A lone tyrosine, on a strand beside a helix, is the only aromatic residue in this heavily charged site on PurS, a subunit of phosphoribosylformylglycinamidine synthase from the Terrabacteria group. The binder is a nanobody, numbered sequentially along its chain. All structures and binding outcomes here come from computation, not measurement.

Target: MRFVARVLVRPKAEVRDPQGEAVFAALRSLGHDVSEVRTGKEIVVTFDARDDAAAREAAGRMGDQLLANPVIESYAVEVEREAATEVAEERALRPEA

Starting design: QVQLQESGGGLVAAGGSLRLSCAASGNTSSIRRTGWYRQAPGKERELVASISNRGGTNYADSVKGRFTISRDNAKNTVYLAMASLKPEDTAVYYCAAAELVWVDGGPYYGIEYVYWGQGTQVTVSS

The predicted pose of the binder on its target:
């Protein structure tokens, strides 16, 4: 089965985020009343797995092994089955309540 | 904090239908997945269905084709439409919601449902 992992990676709370600090200052100079800016990245991985549980485990291993630096970053993972190509009719296969 | 309130439970004859509602209030923007669990007397609590903010659904094998989970974002409400009900569907049904789990230097440990409703009884008579 085909899955999509969306891996959010951010600096840990105790780690400085120089890009976020620069963006914070710039937003304030533009007149926005902001309290904090933290930056990060989203890494989108398309991959095959046997089932949903295997997919979540694999995405977590990707995060642990490569996608986040465990010293300075934390990550969060959302895994979903990739939508079928022509998915408009999927609801018609389920009975109405 | 997030509060969940279930409604729509009751007594129904076998083959009948019910629709459960789970209304969320509070900091609902933090919710990433909402699910229905059930617990029959003497059994472990089990996942029935879940739905993500992106619309991805997951169903227990025992309810596939009979139950449909859906969401109304404007109302912050998730529904479980239950059809072709069987006596073995008799249980207390719980709404549960999960936030993103942030991993700080450890292995990923999966989805964690941290908010729970009080439960609503569904009784299916034969």
């Amino acid at each position: 089965m085909r899955f999509v992992a969306r891996v959010l990676v951010r600096p840990k709370a105790e780690v400085r985020d120089p890009q976020g600090e620069a963006v914070f200052a710039a937003l304030r100079s533009l007149g926005h009343d902001v309290s904090e800016v933290r930056t990060g990245k989203e890494i989108v991985v398309t991959f095959d797995a046997r089932d949903d549980a295997a997919a979540r485990e694999a995405a977590g291993r990707m995060g642990d092994q490569l996608l986040a630096n465990p010293v300075i970053e934390s990550y969060a993972v959302e895994v979903e089955r990739e939508a079928a190509t022509e998915v408009a009719e999927e609801r018609a296969l389920r009975p109405e309540a | 904090q997030v509060q969940l309130q279930e409604s729509g439970g009751g007594l129904v004859a076998a083959g009948g239908s019910l629709r459960l509602s789970c209304a969320a209030s509070g900091n609902t923007s933090s919710i990433r997945r909402t699910g229905w669990y059930r617990q029959a007397p003497g059994k472990e609590r089990e996942l029935v269905a879940s739905i993500s903010n992106r619309g991805g659904t997951n169903y227990a094998d025992s309810v596939k084709g009979r139950f449909t989970i859906s969401r109304d974002n404007a109302k912050n409400t998730v529904y479980l439409a239950m059809a072709s009900l069987k006596p073995e569907d008799t249980a207390v049904y719980y709404c549960a919601a999960a936030e993103l789990v942030w991993v700080d230097g450890g292995p990923y440990y999966g989805i964690e449902y941290v908010y729970w409703g009080q439960g609503t009884q569904v009784t299916v008579s034969s």

That tyrosine is target Y75, and the binder's CDR3 lies along its strand. Binder R32 in CDR1 pairs with target E78, while CDR2 meets target E80. Mutations are always in the binder, and each mutant is built from and compared with the best design so far.

## Mutant 1

Q: In CDR3, V103 packs against target Y75 and shares a backbone hydrogen bond with it, while D104 touches target K12 and hydrogen-bonds to S74. What does V103I/D104E do?

A: Predicted affinity falls, and no reliable pose emerges. Each side chain gains a carbon, and their effects cannot be separated.

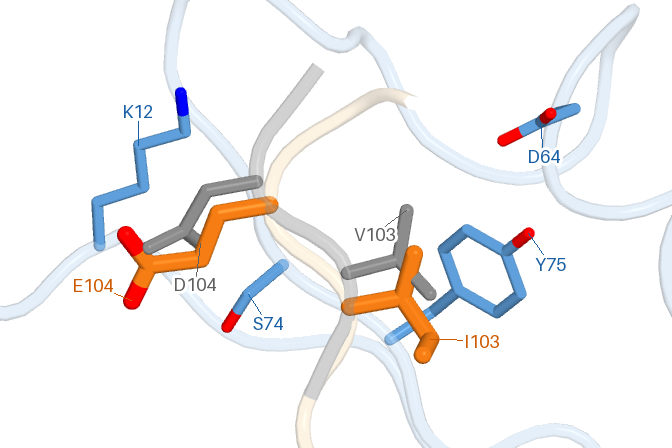
V103I/D104E near target K12, S74 and Y75, with old side chains gray, new ones orange and target residues blue. Dashes in these pictures mark polar contacts in a single prediction; the text goes by what most predictions agree on, which may be fewer bonds.

## Mutant 2

Q: R54 in CDR2 rests against target E80 and the like-charged R6. How does R54Y fare?

A: It is a poorer predicted binder, with an uncertain placement. A positive charge near E80 may be worth more than relief from repulsion by R6.

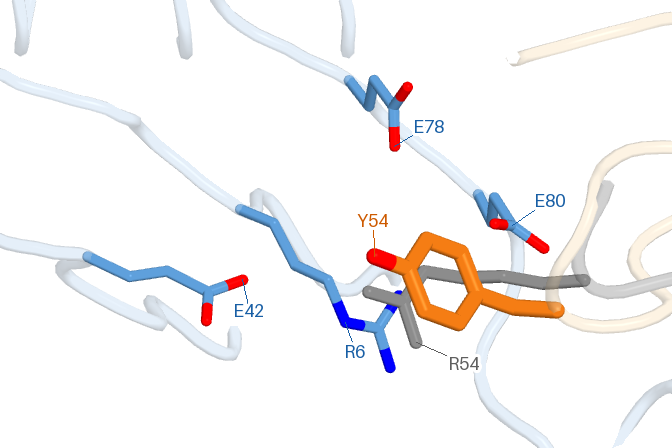
R54Y beside target R6, E78 and E80.

## Mutant 3

Q: N58 in CDR2 has no lasting target contact, and I111 in CDR3 leans on target R56. What follows from N58R/I111E?

A: Predicted affinity rises, and both mutations are carried forward. The pose shifts, leaving R58 near the like-charged target R56 and E111 without a steady partner. These contacts do not explain the gain.

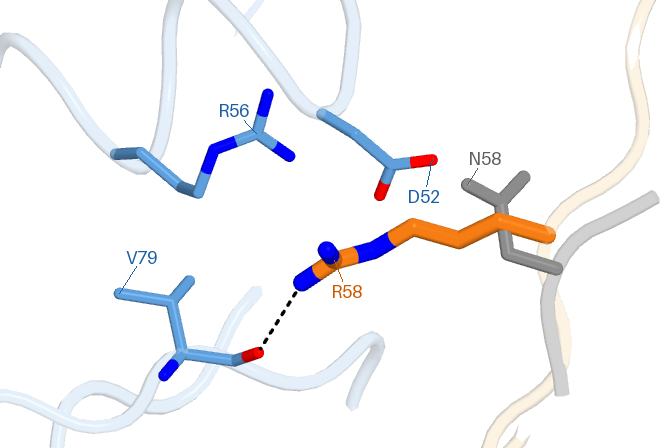
N58R with target D52, R56 and V79.

## Mutant 4

Q: R54 lies against target R6 and E80, and G56, also in CDR2, grazes E80. What about R54V/G56N?

A: The mutant is far less likely to bind, by the model, and cannot be placed with confidence. Valine removes the long, charged side chain, and asparagine may crowd the loop.

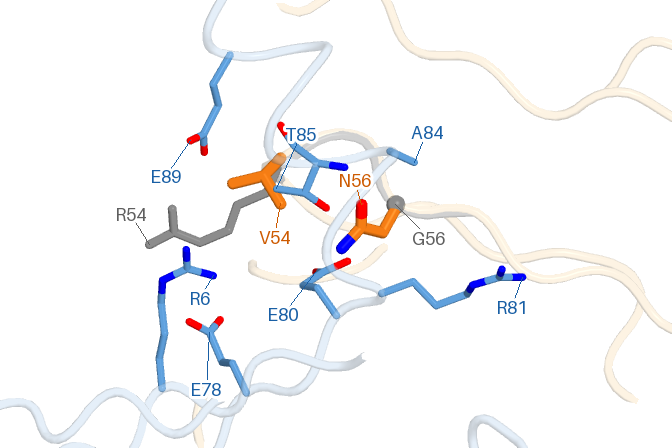
R54V/G56N laid onto the earlier pose, near target R6, E80 and R81.

## Mutant 5

Q: R54 contacts target R6 and E80, while V101 in CDR3 brushes target Y75, A76 and V77. How does R54Y/V101L compare?

A: Predicted affinity falls sharply, with no dependable pose. R54Y was already unfavorable alone in the starting design, so leucine's share is unclear.

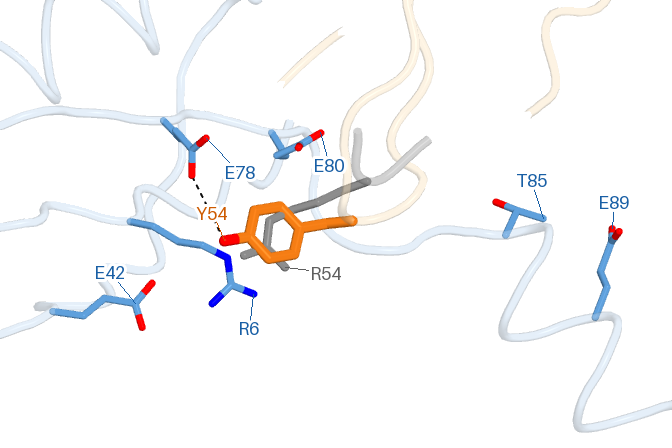
R54Y among target R6, E42, E78 and E80.

## Mutant 6

Q: R32 forms a salt bridge with target E78, Y108 in CDR3 sits on target G60 and V77, and E111 has no steady partner. What does R32Y/Y108W/E111L do?

A: This is a much poorer predicted binder, and its pose is unresolved. Losing the salt bridge or forcing a larger ring against the helix could each be responsible.

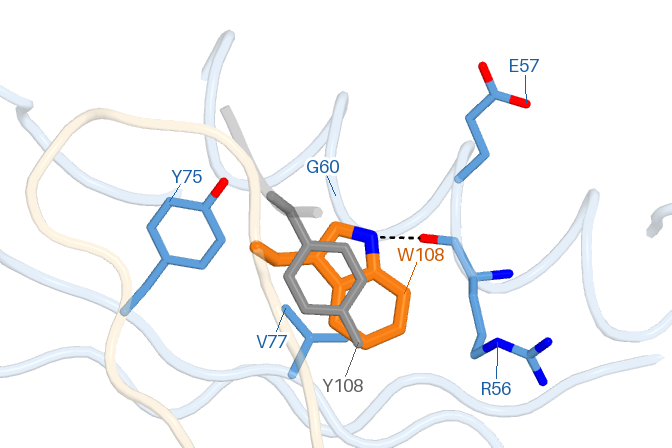
Y108W near target R56, G60 and V77.

## Mutant 7

Q: R58 is near target R56, P107 in CDR3 skims target D64 and Y75, and Y108 covers target G60 and V77. What comes of R58E/P107S/Y108G?

A: Predicted affinity falls. E58 gains a salt bridge with target R56 but approaches the like-charged D52, and S107 only grazes D64. G108 makes a backbone hydrogen bond to Y75, and binder Y109 settles on R56. These additions may not repay the loss of the ring at 108.

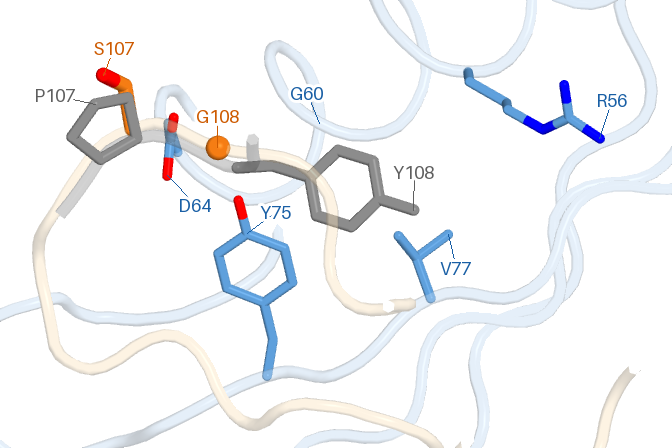
P107S/Y108G with target G60, D64, Y75 and V77.

## Mutant 8

Q: P107 makes only glancing contact with target D64 and Y75. What happens with P107R alone?

A: The mutant is more likely to bind, by the model, and becomes the best design so far. R107 lies along target G60, R61 and D64 and forms a salt bridge with D64, while binder Y108 gains a backbone hydrogen bond to Y75. Arginine's length probably lets it both cover the helix and reach the acid.

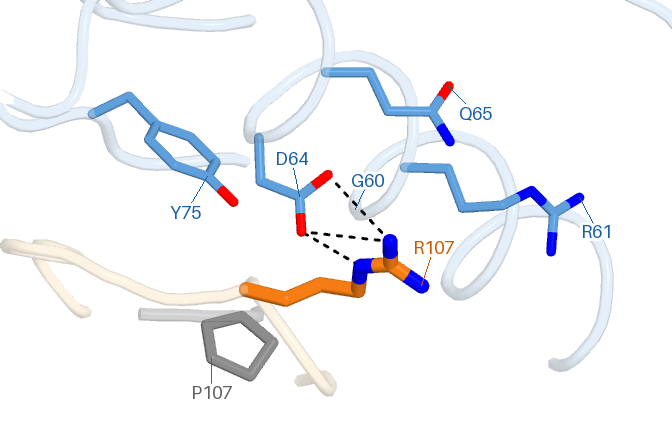
P107R beside target G60, R61 and D64.

## Mutant 9

Q: R58 now touches target D52 and hydrogen-bonds to the V79 backbone, R107 pairs with target D64, and Y108 contacts target R56, G60, Y75 and V77. How does R58K/R107N/Y108K fare?

A: Predicted affinity falls steeply, and the model finds no convincing pose. Giving up both the D64 salt bridge and the aromatic packing is a plausible cause.

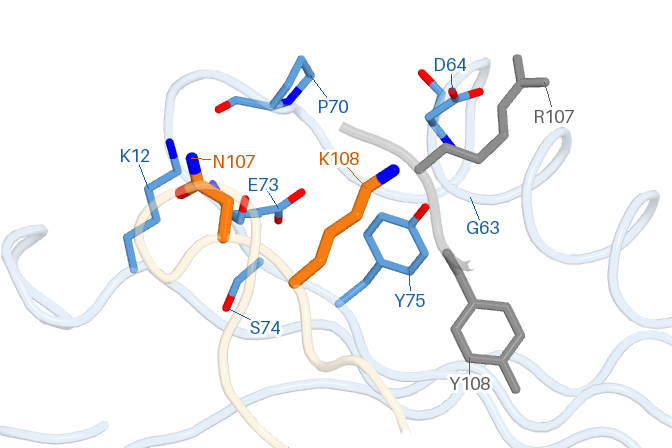
R107N/Y108K laid onto the earlier pose, near target D64, S74 and Y75.

## Mutant 10

Q: L100 in CDR3 packs against target A76 and E78, and R107 bridges to target D64. What does L100I/R107L do?

A: It makes a far poorer predicted binder with no settled pose. Leucine cannot pair with D64, and isoleucine's earlier branch may also fit the strand less well.

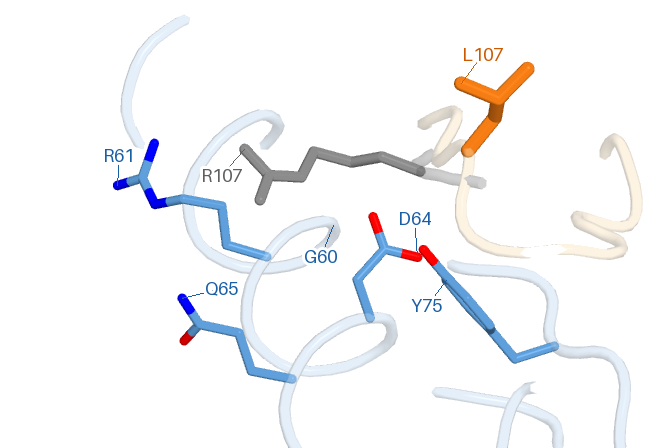
R107L with target G60, R61 and D64.

## Mutant 11

Q: Three CDR3 residues touch the target lightly: V101 at Y75, A76 and V77, G106 at D64 and Y75, and E111 at R56. What about V101G/G106S/E111V?

A: By the model, binding becomes much less likely, and the placement is unreliable. Such faint contacts explain little, though removing one glycine and adding another could reshape the loop.

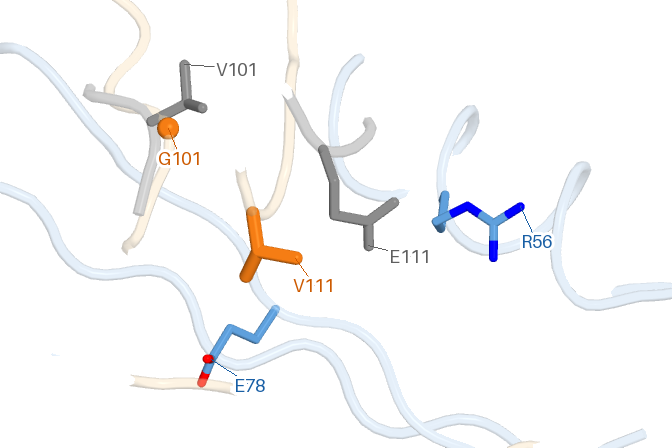
V101G/E111V near target R56 and E78.

## Mutant 12

Q: R54 meets target R6 and E80, and W102 in CDR3 spreads across target L8, R10, S74, Y75 and A76. How does R54W/W102E compare?

A: Predicted affinity falls a long way, leaving no trustworthy pose. Glutamate could in principle pair with R10, but probably cannot replace the broad ring. The charge at 54 is lost too.

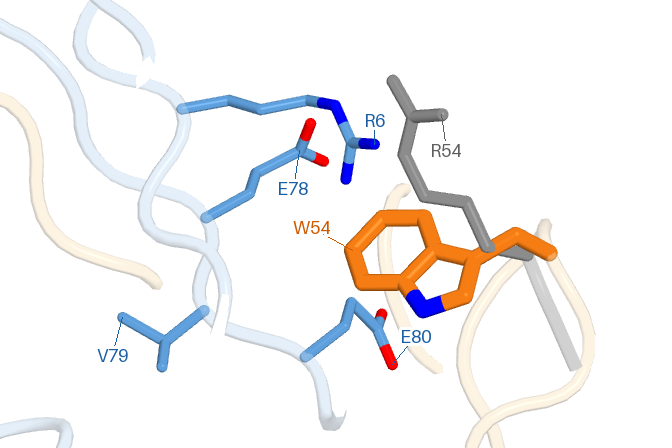
R54W laid onto the earlier pose, near target R6, E78 and E80.

## Mutant 13

Q: R33 in CDR1 now has a salt bridge with target E80, G56 brushes target E80 and E86, and V103 holds target Y75. What follows from R33Y/G56S/V103I?

A: The result is a better predicted binder, and all three mutations are kept. The pose shifts: Y33 hydrogen-bonds to the target V79 backbone as R58 lets go of it, and S56 packs on E80 and hydrogen-bonds to the R81 backbone. I103 keeps valine's contacts.

Binder R54 takes over the E80 salt bridge, R32 packs against E78, and Y108 reaches V79. A closer fit along the strand may explain the gain, but no single mutation can be credited.

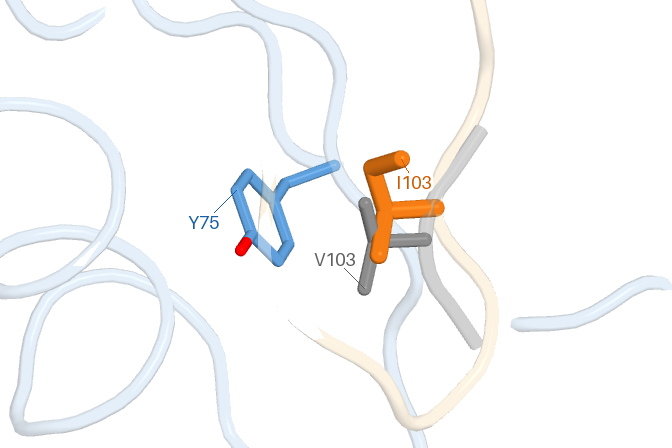
V103I against target Y75.

## Mutant 14

Q: S52 in CDR2 hydrogen-bonds to target E80. G106 and Y108 both make backbone hydrogen bonds to target Y75, and Y108 also spans the helix and strand. What does S52A/G106R/Y108R do?

A: Predicted affinity falls heavily, with no clear pose. A hydroxyl and an aromatic ring disappear, and arginine at 108 may be repelled by target R56.

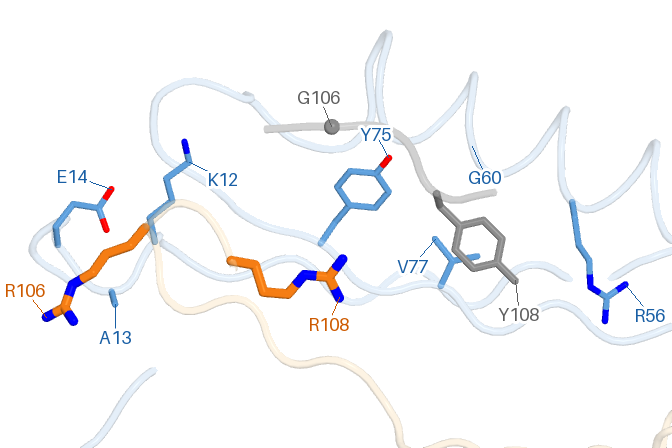
G106R/Y108R laid onto the earlier pose, near target K12, R56 and Y75.

## Mutant 15

Q: S52 bonds to target E80, R58 lies against target D52, and I103 holds target Y75. How does S52N/R58D/I103V fare?

A: It is far less likely to bind, by the model, and its position is uncertain. Valine served at 103 in earlier designs, so suspicion leans toward an acid facing target D52 or a bulkier residue at binder position 52.

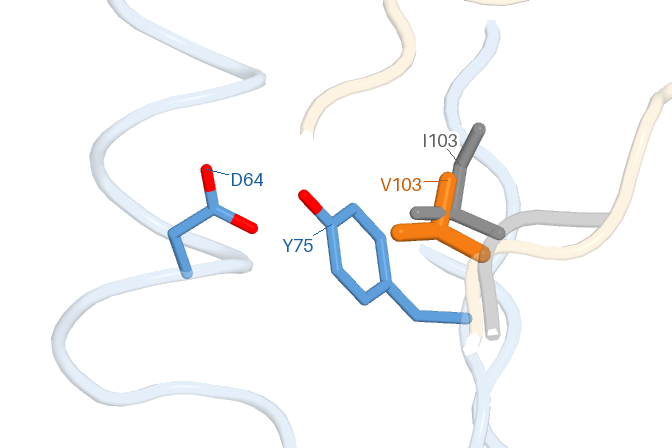
I103V with target D64 and Y75.

## Mutant 16

Q: G55 in CDR2 has no regular target contact, W102 covers the patch around target L8, and E111 now forms a salt bridge with target R56. What comes of G55Y/W102N/E111Y?

A: A much poorer predicted binder results, without a credible pose. The tryptophan's packing and the salt bridge go together, and either loss could matter.

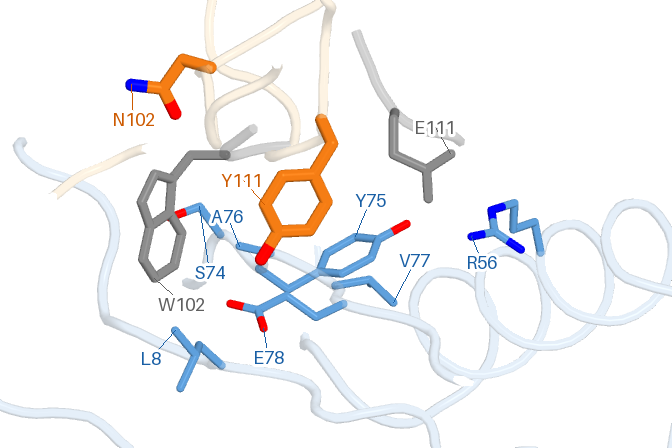
W102N/E111Y laid onto the earlier pose, near target L8, R56 and Y75.

## Mutant 17

Q: Y33 hydrogen-bonds to the target V79 backbone, and W102 lies over target L8, R10 and S74 through A76. What about Y33M/W102G?

A: Predicted affinity falls greatly, and no firm placement is found. Methionine lacks the hydroxyl, and glycine presumably leaves the tryptophan's patch bare.

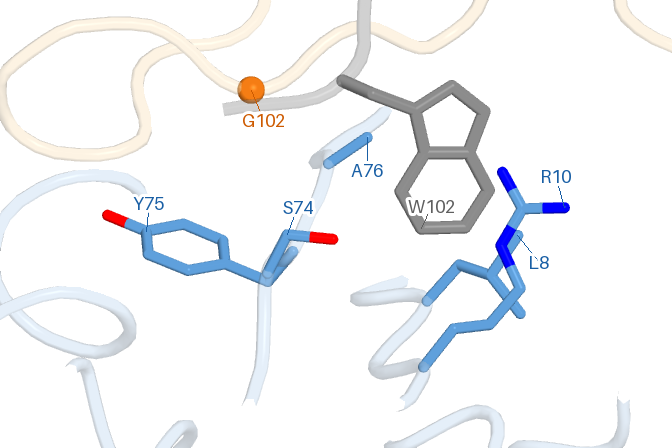
W102G with target L8, R10, S74, Y75 and A76.

## Mutant 18

Q: S52 bonds to target E80, L100 rests on target A76 and E78, and Y108 contacts target R56, G60, Y75, V77 and V79. What does S52M/L100I/Y108F do?

A: By the model, the mutant is much less likely to bind, and its pose is in doubt. Methionine cannot replace serine's hydrogen bond, although the two subtler mutations may also contribute.

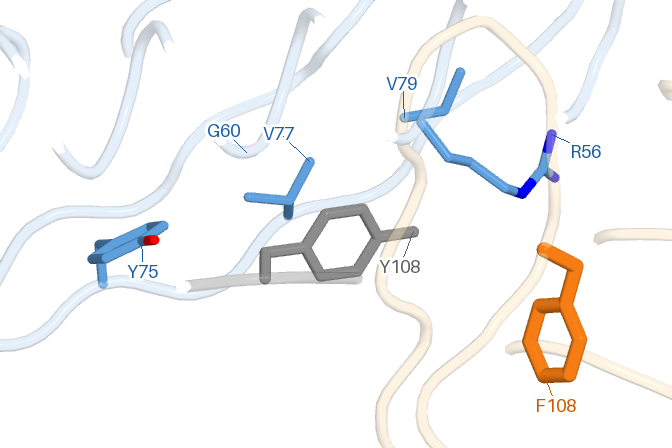
Y108F laid onto the earlier pose, near target R56, G60, Y75 and V77.

## What this target wants

The best design overall is mutant 13, carrying R33Y/G56S/N58R/V103I/P107R/I111E. It is a far better predicted binder than the start, with a moderately confident interface.

Final design: QVQLQESGGGLVAAGGSLRLSCAASGNTSSIRYTGWYRQAPGKERELVASISNRGSTRYADSVKGRFTISRDNAKNTVYLAMASLKPEDTAVYYCAAAELVWIDGGRYYGEEYVYWGQGTQVTVSS

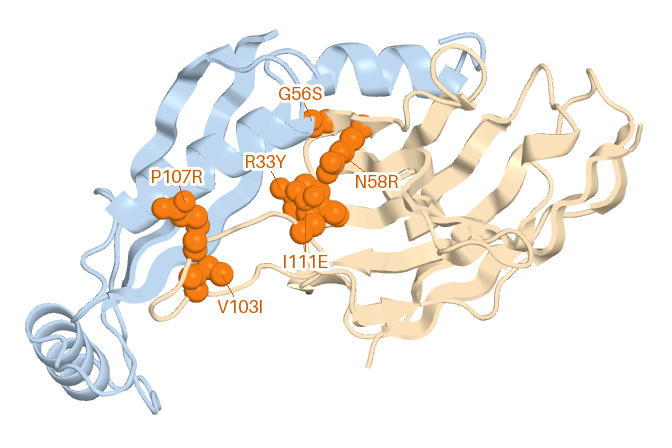
The final complex, with the target pale blue, the binder pale orange and side chains that differ from the start as orange spheres.

The predictions favor a CDR3 that covers the strand around target Y75: leucine at 100, tryptophan at 102, isoleucine or valine at 103 and tyrosine at 108. Binder residues 103, 106 and 108 hold Y75 through backbone hydrogen bonds.

Around this core, they favor complementary charges. Binder R32, R54 and R107 pair with target E78, E80 and D64, while binder D104 and E111 pair with target K12 and R56. Hydroxyl-bearing residues complete the interface, with binder Y33, S52 and S56 bonding to target V79, E80 and R81.

Only R107 and R54 are supported by single mutations, so the other preferences are less certain. The predictions argue against replacing W102, Y108 or S52, removing the charge at 54 or 107, or placing an acid at 58 near target D52. A nearby like charge is not enough reason to remove an arginine, since R54, R58 and R107 each have one in the best design.